# Fitting a nanobody to a DUF7674 domain

This site on a DUF7674 domain-containing protein from Pseudomonadota poses a mixed chemical problem. Its helices and loops set aromatic rings among charged and polar groups, so a binder must cover greasy surfaces while replacing the hydrogen bonds lost when water leaves.

Target sequence: MQTNSAFYLAARARFPDFAEKADRKYFEYWDEQPRAEGAYGWFESAANALNAEMKREGDLAGCSEFFEFVDSIFASASEEVRRCIDVSFVENLFWQVPPAKAAAYWNKLPPQLQALYVGFHNRPPI

Starting nanobody: QVQLQESGGGLVQAGGSLRLSCAASGRTSEIFAVGWFRQAPGKEREFVAAINWRGGRTYDADSVKGRFAISRDNAKNTVYLQMNSLKPEDTAVYYCAALDRYSMSPFESRYDYWGQGTQVTVSS

This is the structural model for those sequences.
Amino acid sequence: MQTNSAFYLAARARFPDFAEKADRKYFEYWDEQPRAEGAYGWFESAANALNAEMKREGDLAGCSEFFEFVDSIFASASEEVRRCIDVSFVENLFWQVPPAKAAAYWNKLPPQLQALYVGFHNRPPI
Amino acid sequence: QVQLQESGGGLVQAGGSLRLSCAASGRTSEIFAVGWFRQAPGKEREFVAAINWRGGRTYDADSVKGRFAISRDNAKNTVYLQMNSLKPEDTAVYYCAALDRYSMSPFESRYDYWGQGTQVTVSS
């Protein structure tokens, strides 16, 4: 995966229902429809959509599948895409999610992505 | 390159209101978002709210949702924080900060430009 635009298009193609939730978060923040050129900002909105899902304790399996998709991209991605995963996506996960509700989703977050989170936040969200 | 100056802090009774201002100057065309943070005595600085510099969409911390409202006046390059129903726990130094990238991060380490802060004290 070489560009954030390609990563964005792949995520939307694989997870159309989740992409719709991320699009609503994106619109709430930026008052515009997401585009491939705005892919970096869209993954911030994807994290916020997952955080909303965690707060209502919904769709653990779907969230886990999305985590595995992101993990599968990270290892061989360009520096651009790795930075997007690290800073735009993982850093924003679990924001304002109560620790008790975060725990099941944290346990499904692959170790490589957990390490990115702890690297920025200095502690797990649980 | 970007300078930020807060004003409007002061002493207020619990249940009262204040409006903080954050005036931006310099290369303001580089700003994507402006955020408000606060630091109470003995606590770490925490996110309060952020606003998209262009579109006026907002992002609020749960602790202030429904009581505080962030807004902007692009003609004056100024962002406001309207604080209503103030509580003693809202006592803090309030800072505005700006991002020069396409994000509305709640994390202080991601903000590049900072004001010097304005004190808000809520008495019981």

All structures and binding effects here are computed, not measured. Residues are numbered sequentially along each chain, not by an antibody scheme. Each design mutates the baseline, the best nanobody so far.

## R57N

Problem: Does R57N, in CDR2, strengthen binding to the target?

Solution: Yes, binding is predicted to strengthen. Arginine lies against target E28, Y29 and D31, forming a salt bridge with D31. Asparagine gives up that bridge but keeps the E28 and Y29 packing and hydrogen-bonds to E28's backbone, apparently a worthwhile trade. R57N joins the baseline.

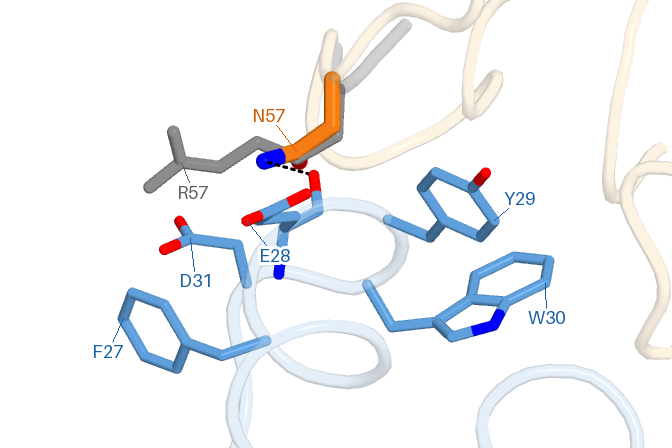
R57N beside target E28, Y29 and D31, with the old side chain gray, the new one orange and target residues blue. The close-ups each come from a single predicted structure, whose polar contacts are dashed; the text follows the consensus of the predictions, so the two can differ.

## S109A

Problem: What is the net effect on binding of S109A, in CDR3?

Solution: A large predicted loss. Serine only grazes target F120, while alanine makes no lasting contact and the nanobody docks differently. So slight a contact hardly explains the shift. Serine stays.

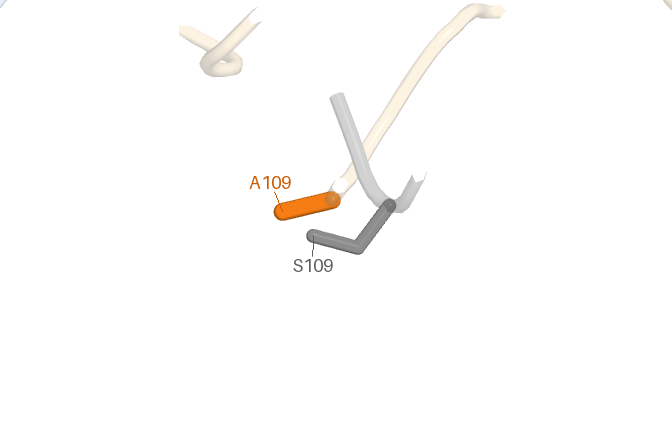
S109A, with the old binder overlaid on the new pose.

## A33Q

Problem: Would A33Q, in CDR1, hurt the nanobody's grip?

Solution: No, it should improve it. Alanine makes no stable contact, whereas the longer glutamine hydrogen-bonds to target Y29. Binder N52 gains packing and a backbone hydrogen bond to Y29 too, and binder M104 shifts its packing from target W30 to E44. These gains seem to outweigh a lost hydrogen bond from binder Y59 to target W95. The baseline becomes R57N/A33Q.

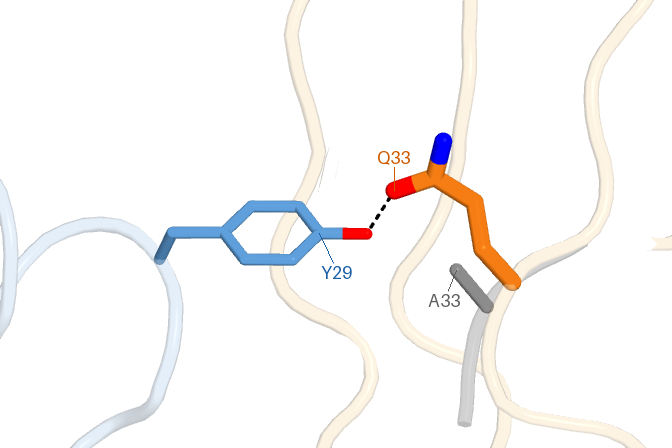
A33Q with target Y29.

## I51R

Problem: Does I51R, in CDR2, tighten binding?

Solution: No, modelled binding gets weaker. Both residues merely brush target Y29, so the contacts offer no explanation. Isoleucine may support the nanobody's own fold, and it is retained.

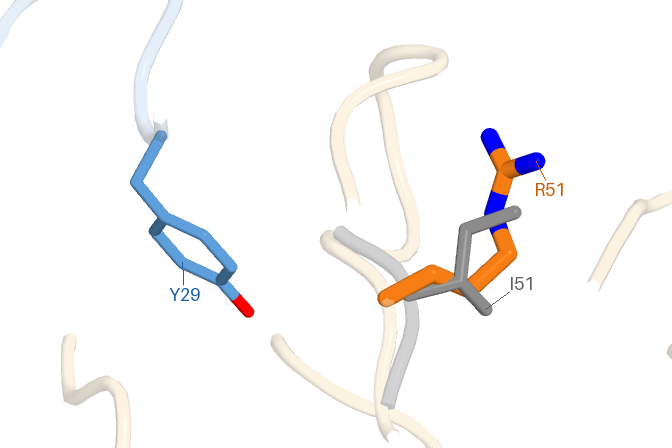
I51R with target Y29.

## S103V

Problem: How does binding change overall with S103V, in CDR3?

Solution: It is predicted to fall sharply. Serine's hydroxyl hydrogen-bonds to target E44, which valine's hydrocarbon side chain cannot do. Binder M104 regains packing on target W30, but that probably cannot compensate for depriving a carboxylate of its partner. Serine stays.

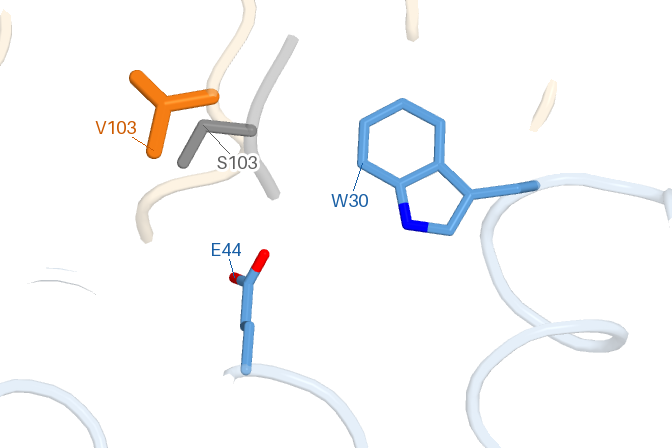
S103V with target W30 and E44.

## Q33L

Problem: Would Q33L loosen the nanobody's hold?

Solution: Yes, it is expected to weaken binding. Leucine loses the hydrogen bond to target Y29, binder N52 loses its added Y29 contacts, and binder M104 returns from target E44 to W30. This suggests that glutamine supplies a useful polar group as well as bulk, and it remains.

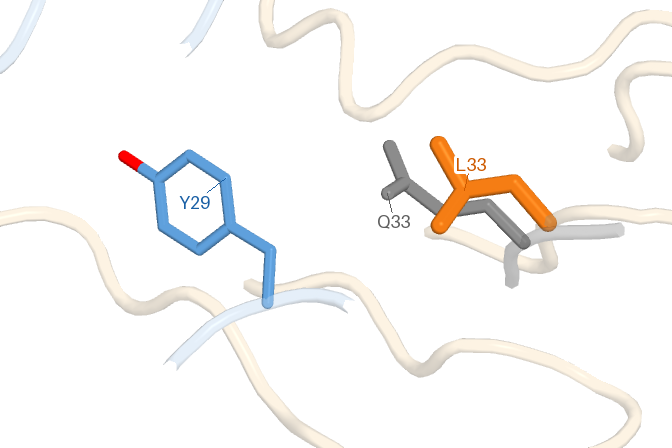
Q33L with target Y29.

## R110Y

Problem: Does R110Y, in CDR3, strengthen binding?

Solution: No, predicted binding becomes much weaker. Arginine forms a salt bridge with target E91 and touches F120, though it sits near the like-charged target R83. Tyrosine packs on target V87 and F120 and hydrogen-bonds to E91 and V87's backbone. These neutral contacts apparently cannot replace the charge pair, so arginine stays.

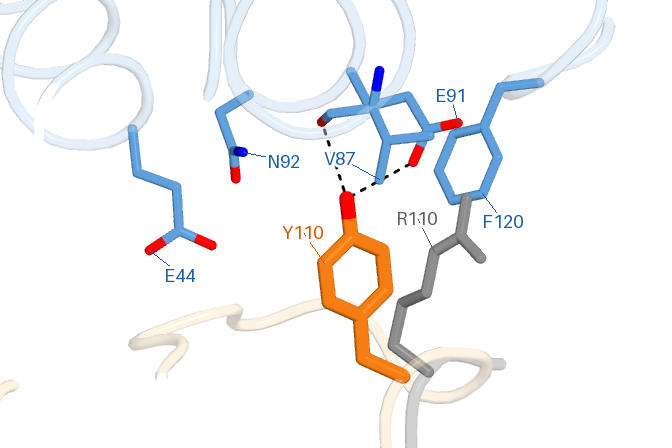
R110Y with target V87, E91 and F120.

## S109A on R57N/A33Q

Problem: What is the net effect of S109A on the present baseline?

Solution: A predicted gain. This time the pose holds, and alanine's methyl group packs against target F120, a ring that serine only skims. Binder I51 also gains a backbone hydrogen bond to target Y29. Only A33Q distinguishes this design from the earlier attempt, so glutamine may steady the pose enough for alanine to help. The baseline becomes R57N/A33Q/S109A.

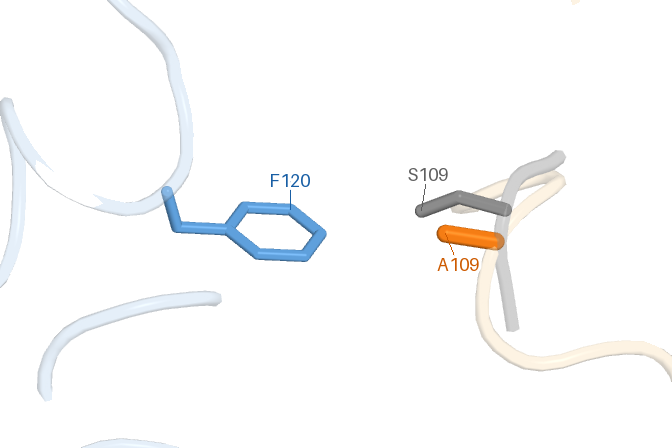
S109A with target F120.

## L99K

Problem: Would L99K, in CDR3, hurt the grip?

Solution: Yes, severely, according to the prediction. Leucine has no persistent target contact. With lysine the nanobody adopts another pose, placing the new side chain against target Y40 and near positively charged R83. Repulsion or a disturbed loop could be responsible. Leucine stays.

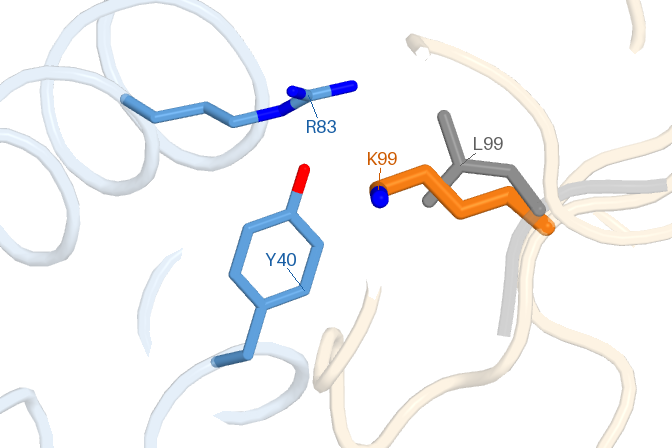
L99K with target Y40 and R83, the old binder overlaid on the new pose.

## F32Y

Problem: Does F32Y, in CDR1, improve binding?

Solution: No, computed binding is far weaker. Phenylalanine just brushes target W30. Tyrosine packs on target Y40 and E44 and hydrogen-bonds to N92, but in a different pose, so these contacts likely come at the expense of the earlier fit. Phenylalanine is kept.

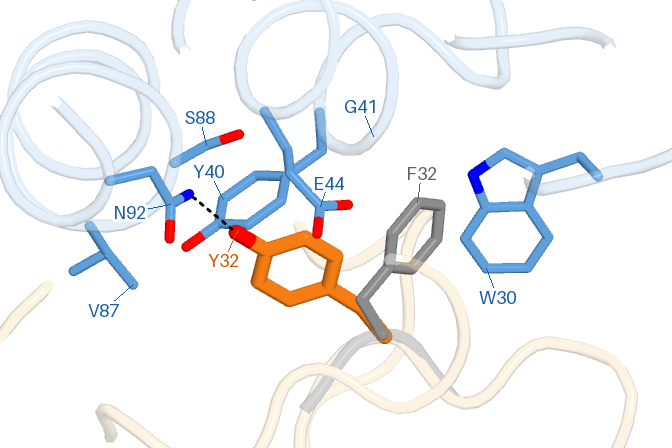
F32Y with target W30, Y40, E44 and N92, the old binder overlaid on the new pose.

## R101T

Problem: What does R101T, in CDR3, do to binding overall?

Solution: It brings a predicted loss. Neither residue contacts the target consistently, but binder I51 loses its backbone hydrogen bond to target Y29. The effect is presumably indirect, and arginine remains.

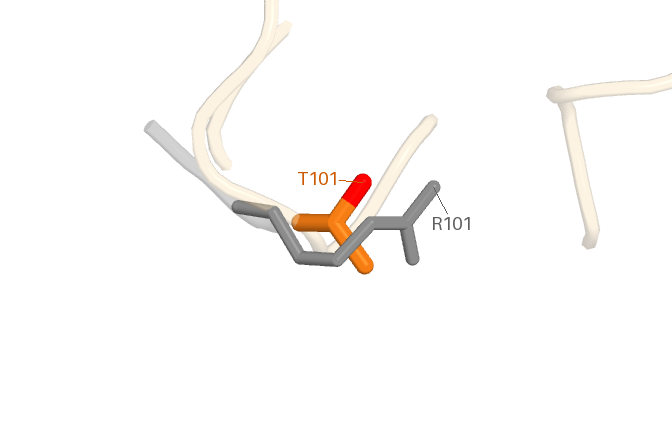
Close-up of R101T, with no target residue near enough to draw.

## Q33S

Problem: Would Q33S weaken the nanobody's hold?

Solution: Yes, it should. Serine grazes target W30 and loses the hydrogen bond to Y29, while the backbone bonds from binder I51 and N52 to Y29 also disappear. Gains elsewhere, including binder Y59's restored bond to target W95, do not compensate. Taken with alanine and leucine, this suggests the position needs both reach and polarity. Glutamine stays.

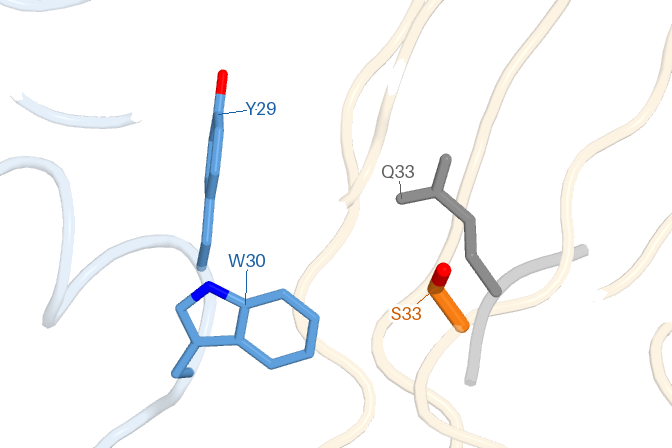
Q33S with target Y29 and W30.

## E108S

Problem: Does E108S, in CDR3, strengthen binding?

Solution: No, the prediction is far worse and yields no reliable pose. Glutamate makes no steady target contact, so the interface does not explain this. It may help shape CDR3, and it is retained.

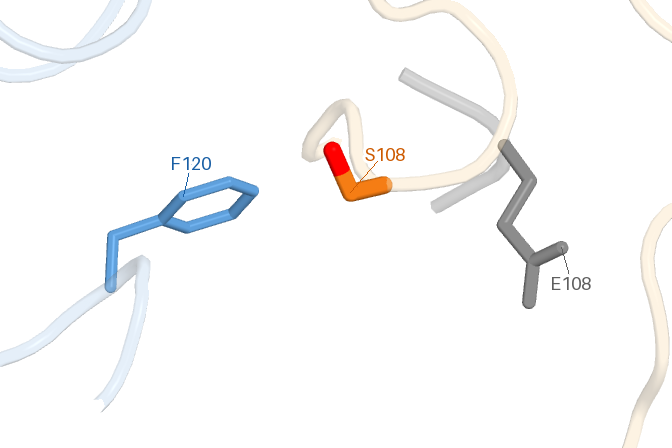
E108S with target F120.

## R110H

Problem: What is the net effect of R110H?

Solution: A large modelled loss. Shorter and mostly neutral, histidine hydrogen-bonds to target E91 but gives up arginine's salt bridge and its packing on target V87. Binder I51's backbone bond to target Y29 goes too. As with tyrosine, a hydrogen bond seems a poor substitute for charge. Arginine stays.

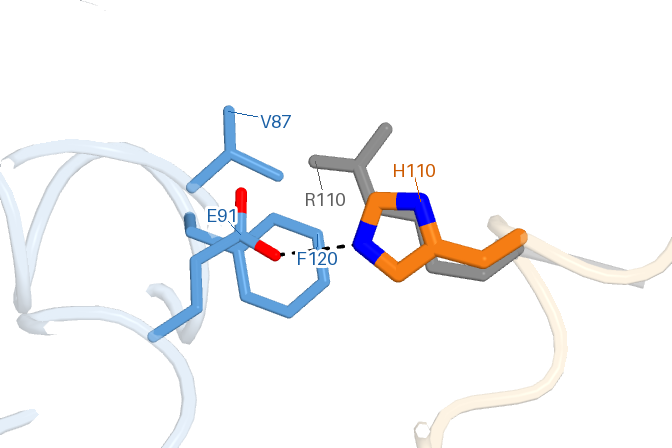
R110H with target V87, E91 and F120.

## N57Y

Problem: Would N57Y hurt the grip?

Solution: No, predicted binding holds about steady. Tyrosine still packs on target E28 and Y29, and bonds to E28's side chain instead of its backbone. Binder D60 gains a backbone hydrogen bond to target Q96, while binder I51 and N52 lose theirs to Y29. The changes seem to cancel, and asparagine remains.

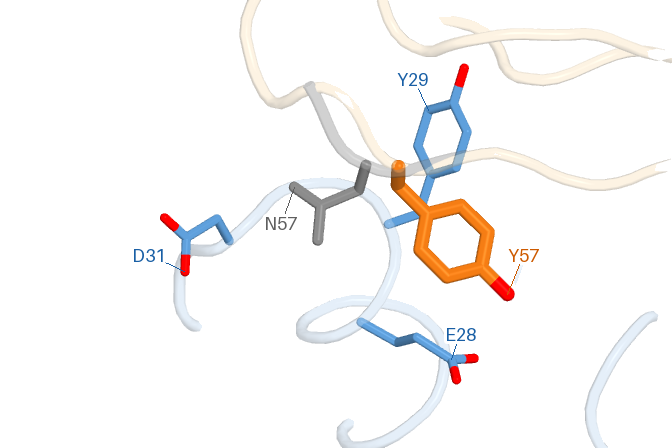
N57Y with target E28, Y29 and D31.

## F107N

Problem: Does F107N, in CDR3, tighten binding?

Solution: No, the predicted result is much worse, with no trustworthy pose. Phenylalanine nestles among target E91, N92, W95, F120 and H121. A small polar amide probably cannot fill this ring-lined space, so phenylalanine stays.

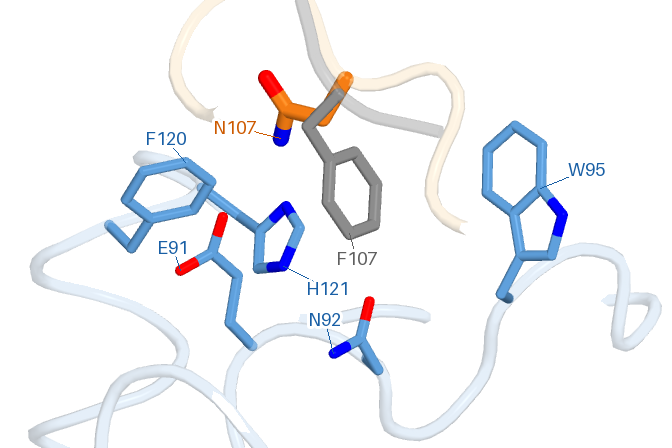
F107N with target E91, N92, W95, F120 and H121.

## What this target wants

The best design is R57N/A33Q/S109A, predicted to bind far better than the starting nanobody, with a confidently modelled interface.

Final sequence: QVQLQESGGGLVQAGGSLRLSCAASGRTSEIFQVGWFRQAPGKEREFVAAINWRGGNTYDADSVKGRFAISRDNAKNTVYLQMNSLKPEDTAVYYCAALDRYSMSPFEARYDYWGQGTQVTVSS

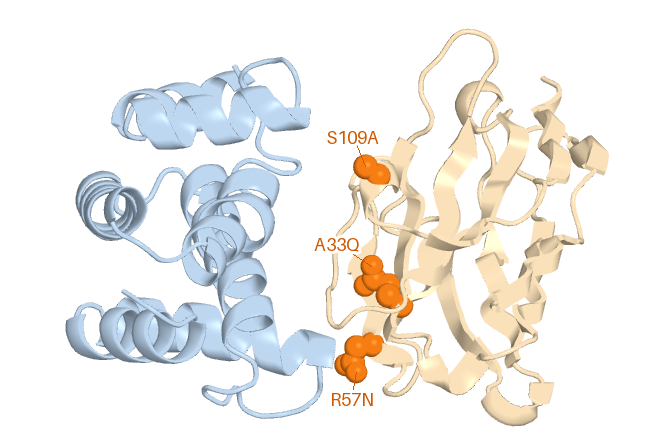
The final complex, with the target pale blue, the binder pale orange and mutated side chains as orange spheres.

Around target E28 and Y29, the predictions favor a long polar side chain at binder position 33 and a neutral hydrogen-bonding one at 57, where asparagine and tyrosine fare similarly. In CDR3 they favor S103's hydroxyl for target E44, F107's ring among target W95, F120 and H121, and R110's positive charge for target E91. A109's methyl suits target F120, but helps only with Q33 present.

Other modelled contacts go untested by mutation. Binder F47, Y59 and P106 cover target W95, binder N52 and M104 engage target Y29, binder Y102 bonds to target Y26 and E32, and binder D62 pairs with target K55.

The predictions argue against removing the partners of target E44 and E91, or swapping binder F107 for a small polar residue. They also discourage treating binder F32, I51, L99, R101 and E108 as spare positions: their side chains make little direct contact, yet the replacement tried at each lowers predicted binding.